# Editing a minibinder against a Polynucleobacter lipoprotein

The binder covers a stretch of β-strands and adjoining loops on a lipoprotein from Polynucleobacter, a surface that mixes nonpolar side chains with polar groups.

Target sequence: MKRLALCLALIGGLCACSHNNDPQIKADEAQAVYLDTVLAKNGNSNTQSYVGPTINTMDANNTDQTFGLQAQKTAQGTKNYQLMVLLVYPNNWRLYDSASLVNQDKVTFNVVSREAGACFNGRCLMREMMAISLTEDFLIKNAKTGFQVNIHAQRGGESVLFVPSPYIIGFMDAADKKGQ

Starting 66-residue binder: MKFKVKISKEQASIIDELERLYKGKVYVHPLDDGYEIVFSSDDDDDDDDEPEIARAYWTLIALLNQ

The predicted pose of the binder on its target:
Amino acid sequence: MKRLALCLALIGGLCACSHNNDPQIKADEAQAVYLDTVLAKNGNSNTQSYVGPTINTMDANNTDQTFGLQAQKTAQGTKNYQLMVLLVYPNNWRLYDSASLVNQDKVTFNVVSREAGACFNGRCLMREMMAISLTEDFLIKNAKTGFQVNIHAQRGGESVLFVPSPYIIGFMDAADKKGQ
Amino acid sequence: MKFKVKISKEQASIIDELERLYKGKVYVHPLDDGYEIVFSSDDDDDDDDEPEIARAYWTLIALLNQ
Repeated sequence: MKRLALCLALIGGLCACSHNNDPQIKADEAQAVYLDTVLAKNGNSNTQSYVGPTINTMDANNTDQTFGLQAQKTAQGTKNYQLMVLLVYPNNWRLYDSASLVNQDKVTFNVVSREAGACFNGRCLMREMMAISLTEDFLIKNAKTGFQVNIHAQRGGESVLFVPSPYIIGFMDAADKKGQ
Repeated sequence: MKFKVKISKEQASIIDELERLYKGKVYVHPLDDGYEIVFSSDDDDDDDDEPEIARAYWTLIALLNQ
């Protein structure tokens, strides 16, 4: 049988359909994330900003999830990290307003925007964008396993995200090495 | 999809970098006291661009956070 498993290399970032524990596949995924992580510079502040590629998934509550890591390196060398999240879903506003991580029931959560989108057949899409602050220590400690994020809504329910190990490894490598 | 952000004149130095990184997804409109940045595809009905438009907006947020 030919290498149909290699068709999985066409699936950017997340290898959900085969051999996801193969060390070479994980290394290739991390390298792709490293290469795809964008370095943006703000000359006014000498700030270097790192923006990882997006991950796009669907949760059990008909929620289109787009998310990725970003970091800002200040002129003093300090790096601040966030998970940026866009949740798109139909019908009534859910109003996502908090998040939890493993062993951290309260994390810094910032609403970035809430906008009603296009309507199709009498159903409108709602878009909520948010930022979840992360520490470098948390990212390092969870880099080998990945981590889950639970995002909670005022009007019930939660959206569960998973940030996989190769993504964290590739992103953190880019944030450490790009722009030297 | 479309996001709009108002920035000040003091923040204008990020505009060239955003336009360089995200050609065709970043549009800049002068205002009296700054700029309005619009993140949208140049093809207004292509849903496949949604992740990259969000990423362009996140890049602005990253640049403004110092």

All structures and binding effects here are computed, not measured, and may be mistaken. Each variant is made from and compared with the parent, the best design so far. Edited residues belong to the binder, and the residues they contact belong to the target.

## Glutamine 66 to valine

Should editing glutamine 66 to valine be a priority? Not particularly; predicted binding is about unchanged. Gln66, the binder's last residue, rests against the target's Thr47, which valine only grazes. That contact seems to contribute little.

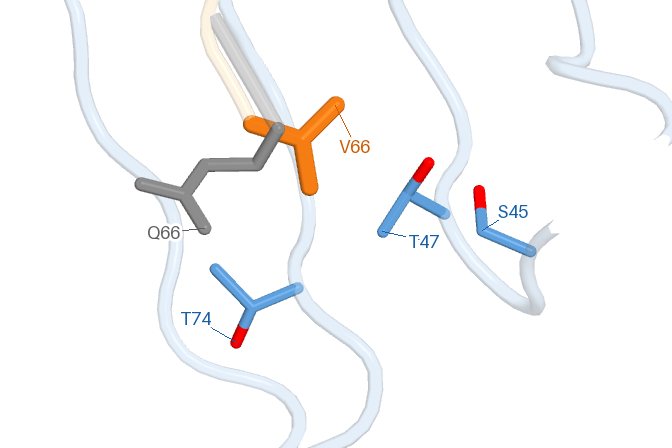
Glutamine 66 to valine near the target's Ser45, Thr47 and Thr74, with the old side chain gray, the new one orange and target residues blue. Here and below, any dashes link polar atoms that lie close in one sampled model; only those that persist from model to model count as bonds in the text.

## Isoleucine 61 to leucine

Would changing isoleucine 61 to leucine make the design bind less well? No, it should bind about as well in the model. Both isomers sit on the second helix and only brush the target's Met84 and Val112, so their shape probably matters little.

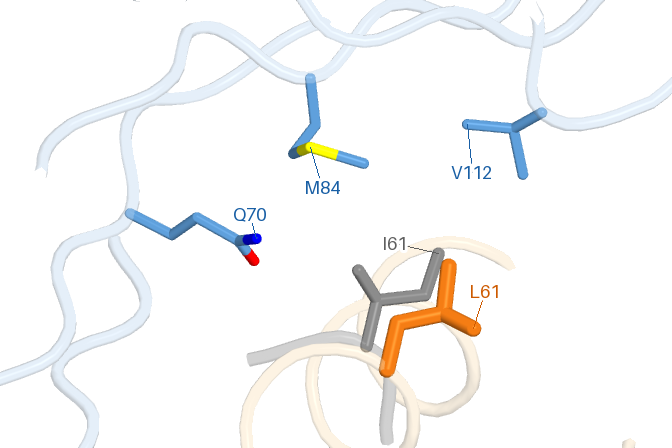
Isoleucine 61 to leucine beside the target's Gln70, Met84 and Val112.

## Alanine 54 to arginine

Does alanine 54 to arginine tend to improve or spoil binding? It is predicted to spoil it. Ala54, on the second helix, lightly touches the target's Leu86 and Met129. Arginine gains a salt bridge to Asp64 and a hydrogen bond to Thr66, but the binder's Phe3 leaves Met129 and its Glu50 leaves Leu86. The long, charged side chain may disturb more packing than its bonds repay.

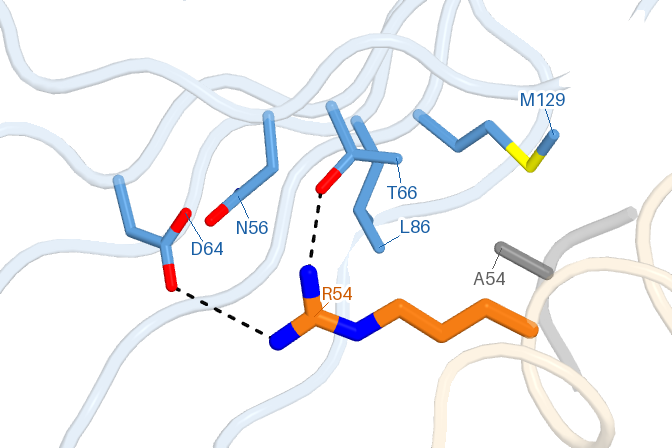
Alanine 54 to arginine among the target's Asp64, Thr66, Leu86 and Met129.

## Arginine 55 to lysine, tyrosine 57 to asparagine

Do arginine 55 to lysine and tyrosine 57 to asparagine make a stronger or a weaker candidate? Weaker, the prediction suggests. Arg55 hydrogen-bonds to the target backbone at Asp36, Val51 and Gly52, whereas lysine keeps only the Asp36 bond. Further along the second helix, Tyr57 lies against the target's Val112 and Met129, and asparagine scarcely reaches Met129. Either loss could be responsible.

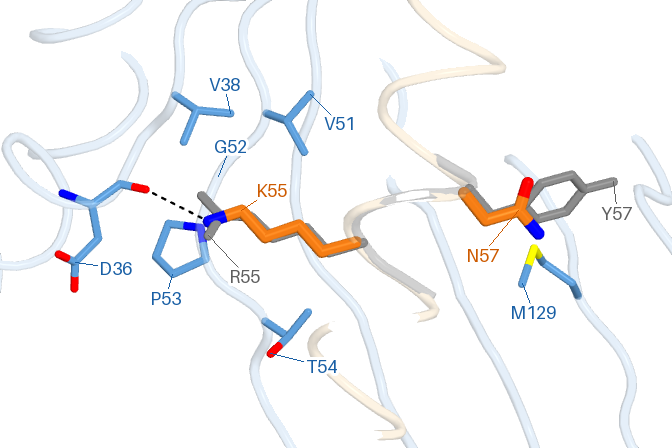
Arginine 55 to lysine and tyrosine 57 to asparagine, with the target's Asp36, Val51, Gly52 and Met129.

## Lysine 2 to glutamate, tryptophan 58 to phenylalanine

With lysine 2 to glutamate and tryptophan 58 to phenylalanine, does the binder hold on as well as before? Yes, and even better in the model, so this variant becomes the parent. Trp58, on the second helix, nestles among the target's Thr54, Thr66, Phe67, Met84, Val85 and Met129. Phenylalanine keeps them all and adds Leu86, so the smaller ring may fit this largely nonpolar patch better. In the first strand, Lys2 has no steady partner, while Glu2 forms a backbone hydrogen bond with the target's Arg127. Neither edit can be credited alone.

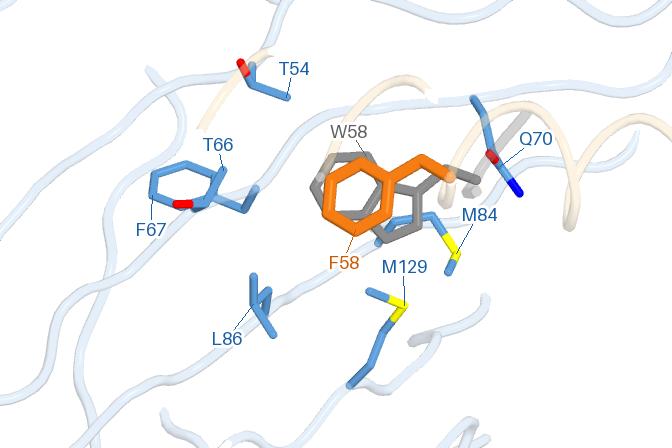
Tryptophan 58 to phenylalanine among the target's Thr66, Phe67, Met84, Leu86 and Met129.

## Glutamate 10 to aspartate, arginine 20 to serine

Are glutamate 10 to aspartate and arginine 20 to serine worth prioritizing? There is no particular reason; computed binding stays about level. Position 10 loses a backbone hydrogen bond to the target's Asn44, and position 20 loses a faint contact with Leu39. Both first-helix positions appear peripheral.

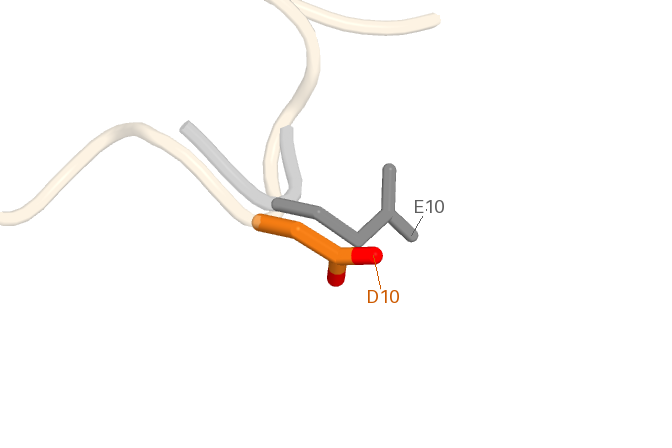
Glutamate 10 to aspartate, with no target residue close enough to draw.

## Glutamate 17 to aspartate, tyrosine 22 to glutamate

Would glutamate 17 to aspartate with tyrosine 22 to glutamate bind less well than the parent? Yes, far less well, by prediction. From the first helix, Glu17 leans on the target's Ala40 and hydrogen-bonds to the Lys41 backbone. Aspartate, one carbon shorter, does neither. In the following loop, Glu22 gives up tyrosine's light contact with the target's Val38 and Val51. Lost reach at 17 is a plausible cause, though the new charge at 22 may also hurt.

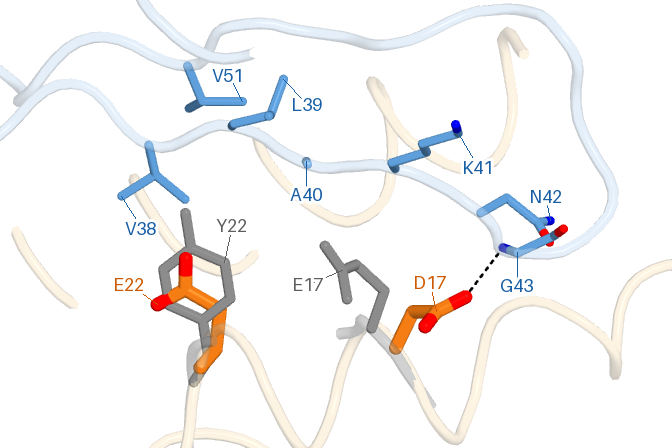
Glutamate 17 to aspartate and tyrosine 22 to glutamate, with the target's Val38, Ala40, Lys41 and Val51.

## Serine 13 to leucine, leucine 63 to methionine

Do serine 13 to leucine and leucine 63 to methionine improve or spoil binding? Neither, the model suggests. On the first helix, Leu13 forfeits serine's hydrogen bonds to the target's Asn42 and Asn44 but still sits against Gly43 and Asn44. Late in the second helix, Met63 loses the target's Lys41 yet keeps Ala40 and a backbone hydrogen bond to Asn42. Flexible methionine seems a fair substitute for leucine.

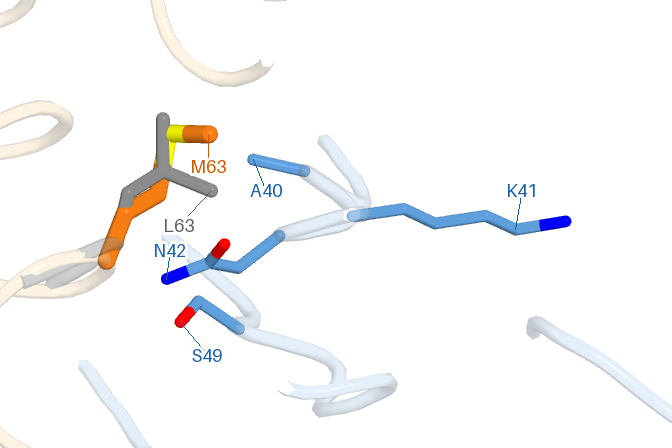
Leucine 63 to methionine beside the target's Ala40, Lys41 and Asn42.

## Threonine 59 to glutamate

Is the threonine 59 to glutamate variant a stronger or a weaker candidate? Much weaker, as modelled. Both second-helix residues press on the target's Val51, so the contacts alone explain little. The likely cost is placing a charge against a nonpolar surface, where it sheds water without gaining a partner.

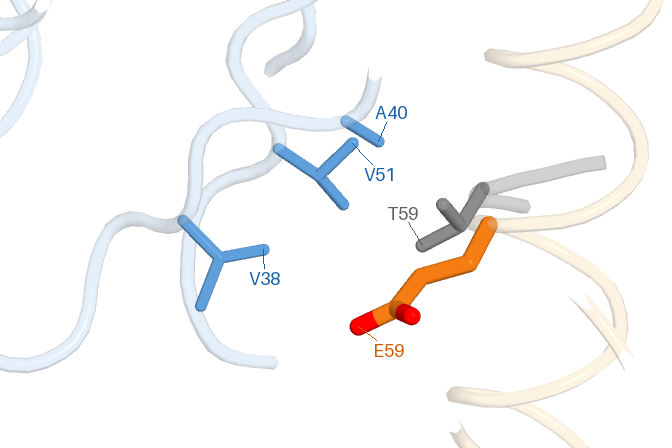
Threonine 59 to glutamate near the target's Val38, Ala40 and Val51.

## Glutamate 10 to tyrosine

Does the glutamate 10 to tyrosine variant still hold on as well? Yes, predicted binding is much the same. Like aspartate, tyrosine drops the backbone bond to the target's Asn44. Tolerance of such different side chains suggests that little depends on this position.

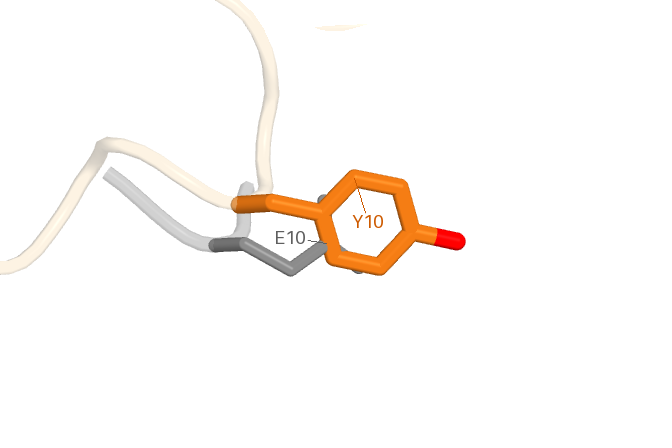
Glutamate 10 to tyrosine, with no target residue near enough to show.

## Aspartate 46 to lysine, phenylalanine 58 to aspartate

Should aspartate 46 to lysine with phenylalanine 58 to aspartate get priority? No; predicted binding falls sharply, and the binder cannot be placed reliably on the target. Asp46, in a loop, only skims the target's Lys2, whereas Phe58 fills the patch around Phe67, Met84 and Met129. Exchanging that ring for a small, charged group is the likelier cause, though it is not tested alone.

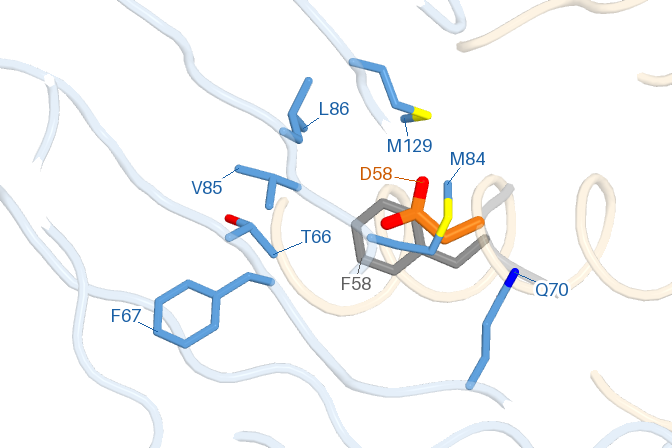
Phenylalanine 58 to aspartate, laid onto the parent's pose, with the target's Phe67, Met84, Leu86 and Met129.

## Phenylalanine 58 to tryptophan, leucine 63 to glycine

Would phenylalanine 58 to tryptophan with leucine 63 to glycine bind less well? Yes, it is predicted to. Restoring tryptophan removes the contact with the target's Leu86. Glycine abandons leucine's packing on Ala40, Lys41 and Asn42, loses the Asn42 backbone bond, and may loosen the helix. Both edits could contribute.

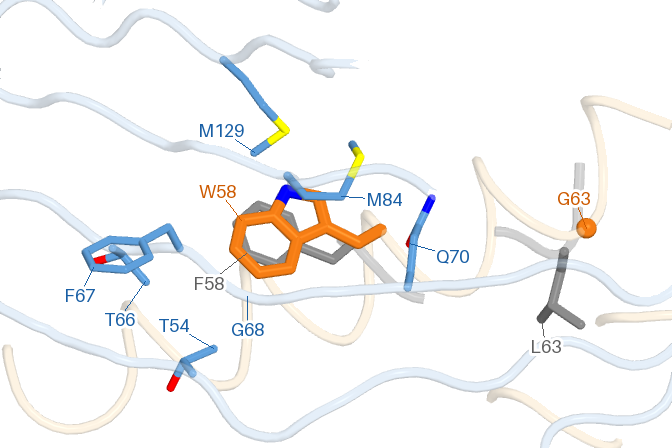
Phenylalanine 58 to tryptophan and leucine 63 to glycine, with the target's Thr66, Phe67, Met84 and Met129.

## Tyrosine 57 to arginine

Does tyrosine 57 to arginine help or harm binding? The model predicts severe harm and finds no dependable arrangement for the complex. Tyrosine's ring lies on the target's Met129. Arginine probably suits that nonpolar partner poorly, and the target's nearby Arg127 may repel it.

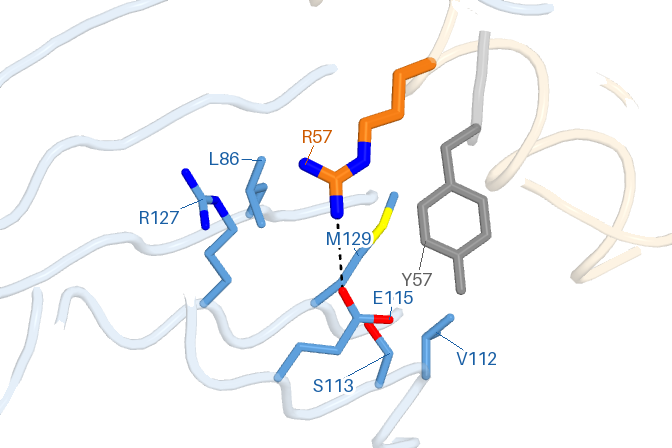
Tyrosine 57 to arginine near the target's Val112, Arg127 and Met129.

## Arginine 20 to glutamine, leucine 63 to phenylalanine

Do arginine 20 to glutamine and leucine 63 to phenylalanine give a stronger or a weaker candidate? Weaker, by computation. Gln20 loses only a glancing contact with the target's Leu39. Phe63 keeps leucine's packing partners but loses the backbone bond to Asn42, while the binder's Ala62 loses its bond to the target's Ser49. Since serine was tolerated at 20, the bulky ring at 63 is the likelier cause.

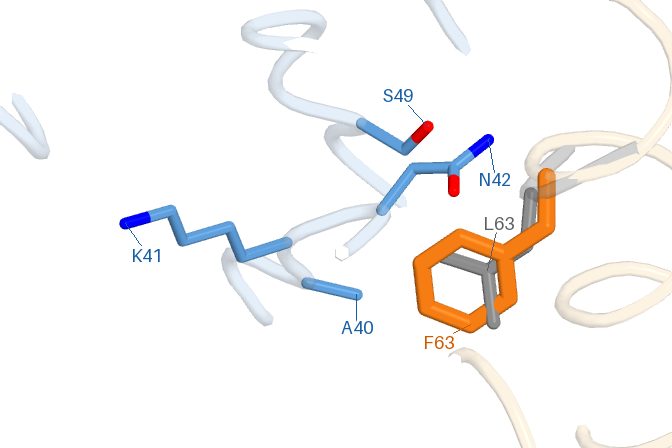
Leucine 63 to phenylalanine beside the target's Ala40, Lys41, Asn42 and Ser49.

## Tyrosine 57 to phenylalanine

After tyrosine 57 to phenylalanine, does the binder hold on as well? Yes, about as well in the model. Both rings rest on the target's Met129. Together with the asparagine and arginine variants, this suggests that the ring matters and the hydroxyl is dispensable.

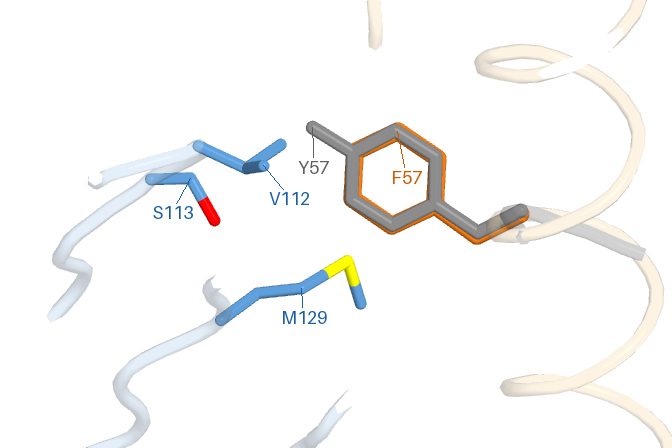
Tyrosine 57 to phenylalanine near the target's Val112, Ser113 and Met129.

## Serine 13 to threonine, alanine 62 to tryptophan

Do serine 13 to threonine and alanine 62 to tryptophan deserve priority? No; computed binding drops steeply. Thr13 loses the hydrogen bonds to the target's Asn42 and Asn44, but so did the tolerated leucine. On the second helix, Trp62 trades alanine's backbone bond to the target's Ser49 for contacts with Gln70, Ala71, Gln72 and Gln82. Despite these new partners, its bulk may keep the helix from seating well.

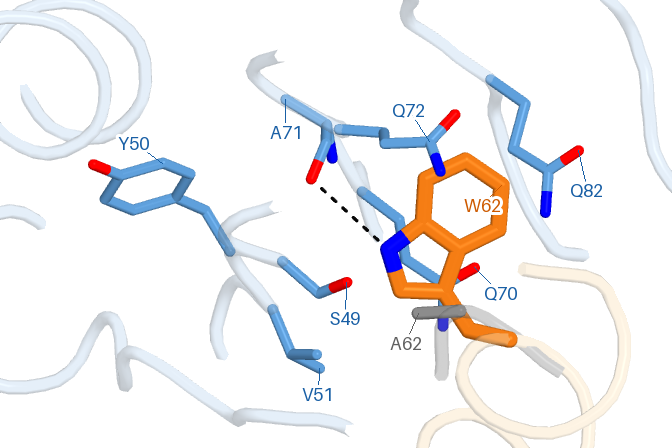
Alanine 62 to tryptophan among the target's Ser49, Gln70, Ala71, Gln72 and Gln82.

## Glutamine 66 to leucine

Would the glutamine 66 to leucine variant bind less well? No, predicted binding is about equal. In this parent, Gln66 only brushes the target around Thr47 and Ser49, and leucine finds no lasting partner. As with valine, little seems to be at stake.

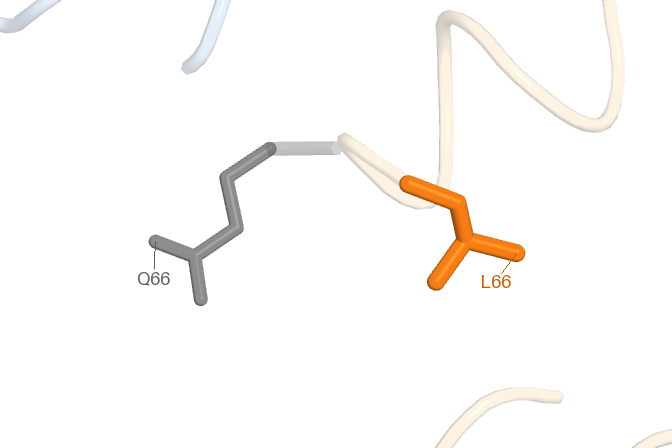
Glutamine 66 to leucine, with the old binder laid onto the new pose and no target residue close enough to draw.

## Arginine 55 to glutamine

Does arginine 55 to glutamine tend to improve or spoil binding? It is predicted to improve it, and the edit is kept. Unlike lysine, glutamine preserves the hydrogen bonds to the target backbone at Asp36, Val51 and Gly52. It still lies against Pro53, exchanging contact with Thr54 for Gly52. A neutral amide may satisfy this backbone without the cost of partly burying a charge.

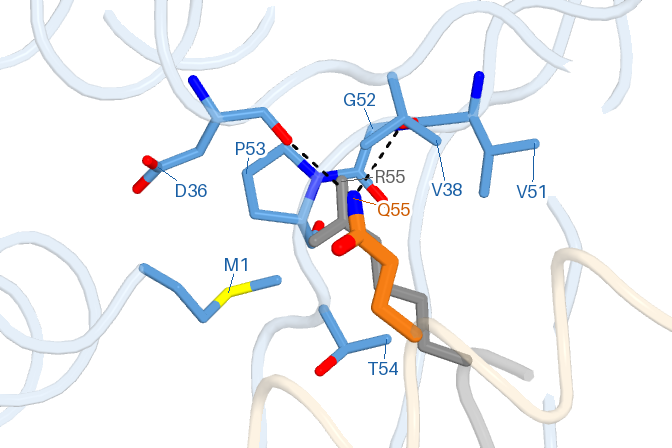
Arginine 55 to glutamine with the target's Asp36, Val51, Gly52, Pro53 and Thr54.

## What this target wants

The best design carries lysine 2 to glutamate, arginine 55 to glutamine and tryptophan 58 to phenylalanine. It is predicted to bind far better than the starting design, with a confidently modelled interface.

Final binder: MEFKVKISKEQASIIDELERLYKGKVYVHPLDDGYEIVFSSDDDDDDDDEPEIAQAYFTLIALLNQ

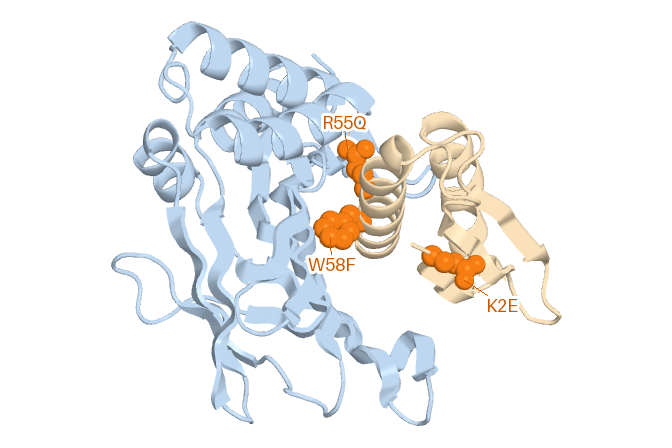
The final complex, with the target pale blue, the binder pale orange and side chains that differ from the start as orange spheres.

The predictions favor an interface carried by the binder's second helix. Position 58 wants an aromatic ring on the target's Phe67, Met84, Leu86 and Met129, with phenylalanine preferred in combination with the binder's Glu2. Position 55 wants a neutral hydrogen-bonding side chain, glutamine, against the target backbone. Tyrosine or phenylalanine suits 57, and leucine or methionine suits 63, beside the target's Ala40 and Asn42. On the first helix, Glu17 seems worth keeping for its reach to the target's Lys41 backbone.

The predictions argue against arginine at binder positions 54 and 57 and glutamate at 59. Paired edits also caution against aspartate at 17 or 58, glutamate at 22, tryptophan at 62, and glycine or phenylalanine at 63. Binder positions 10, 20, 61 and 66 appear more forgiving.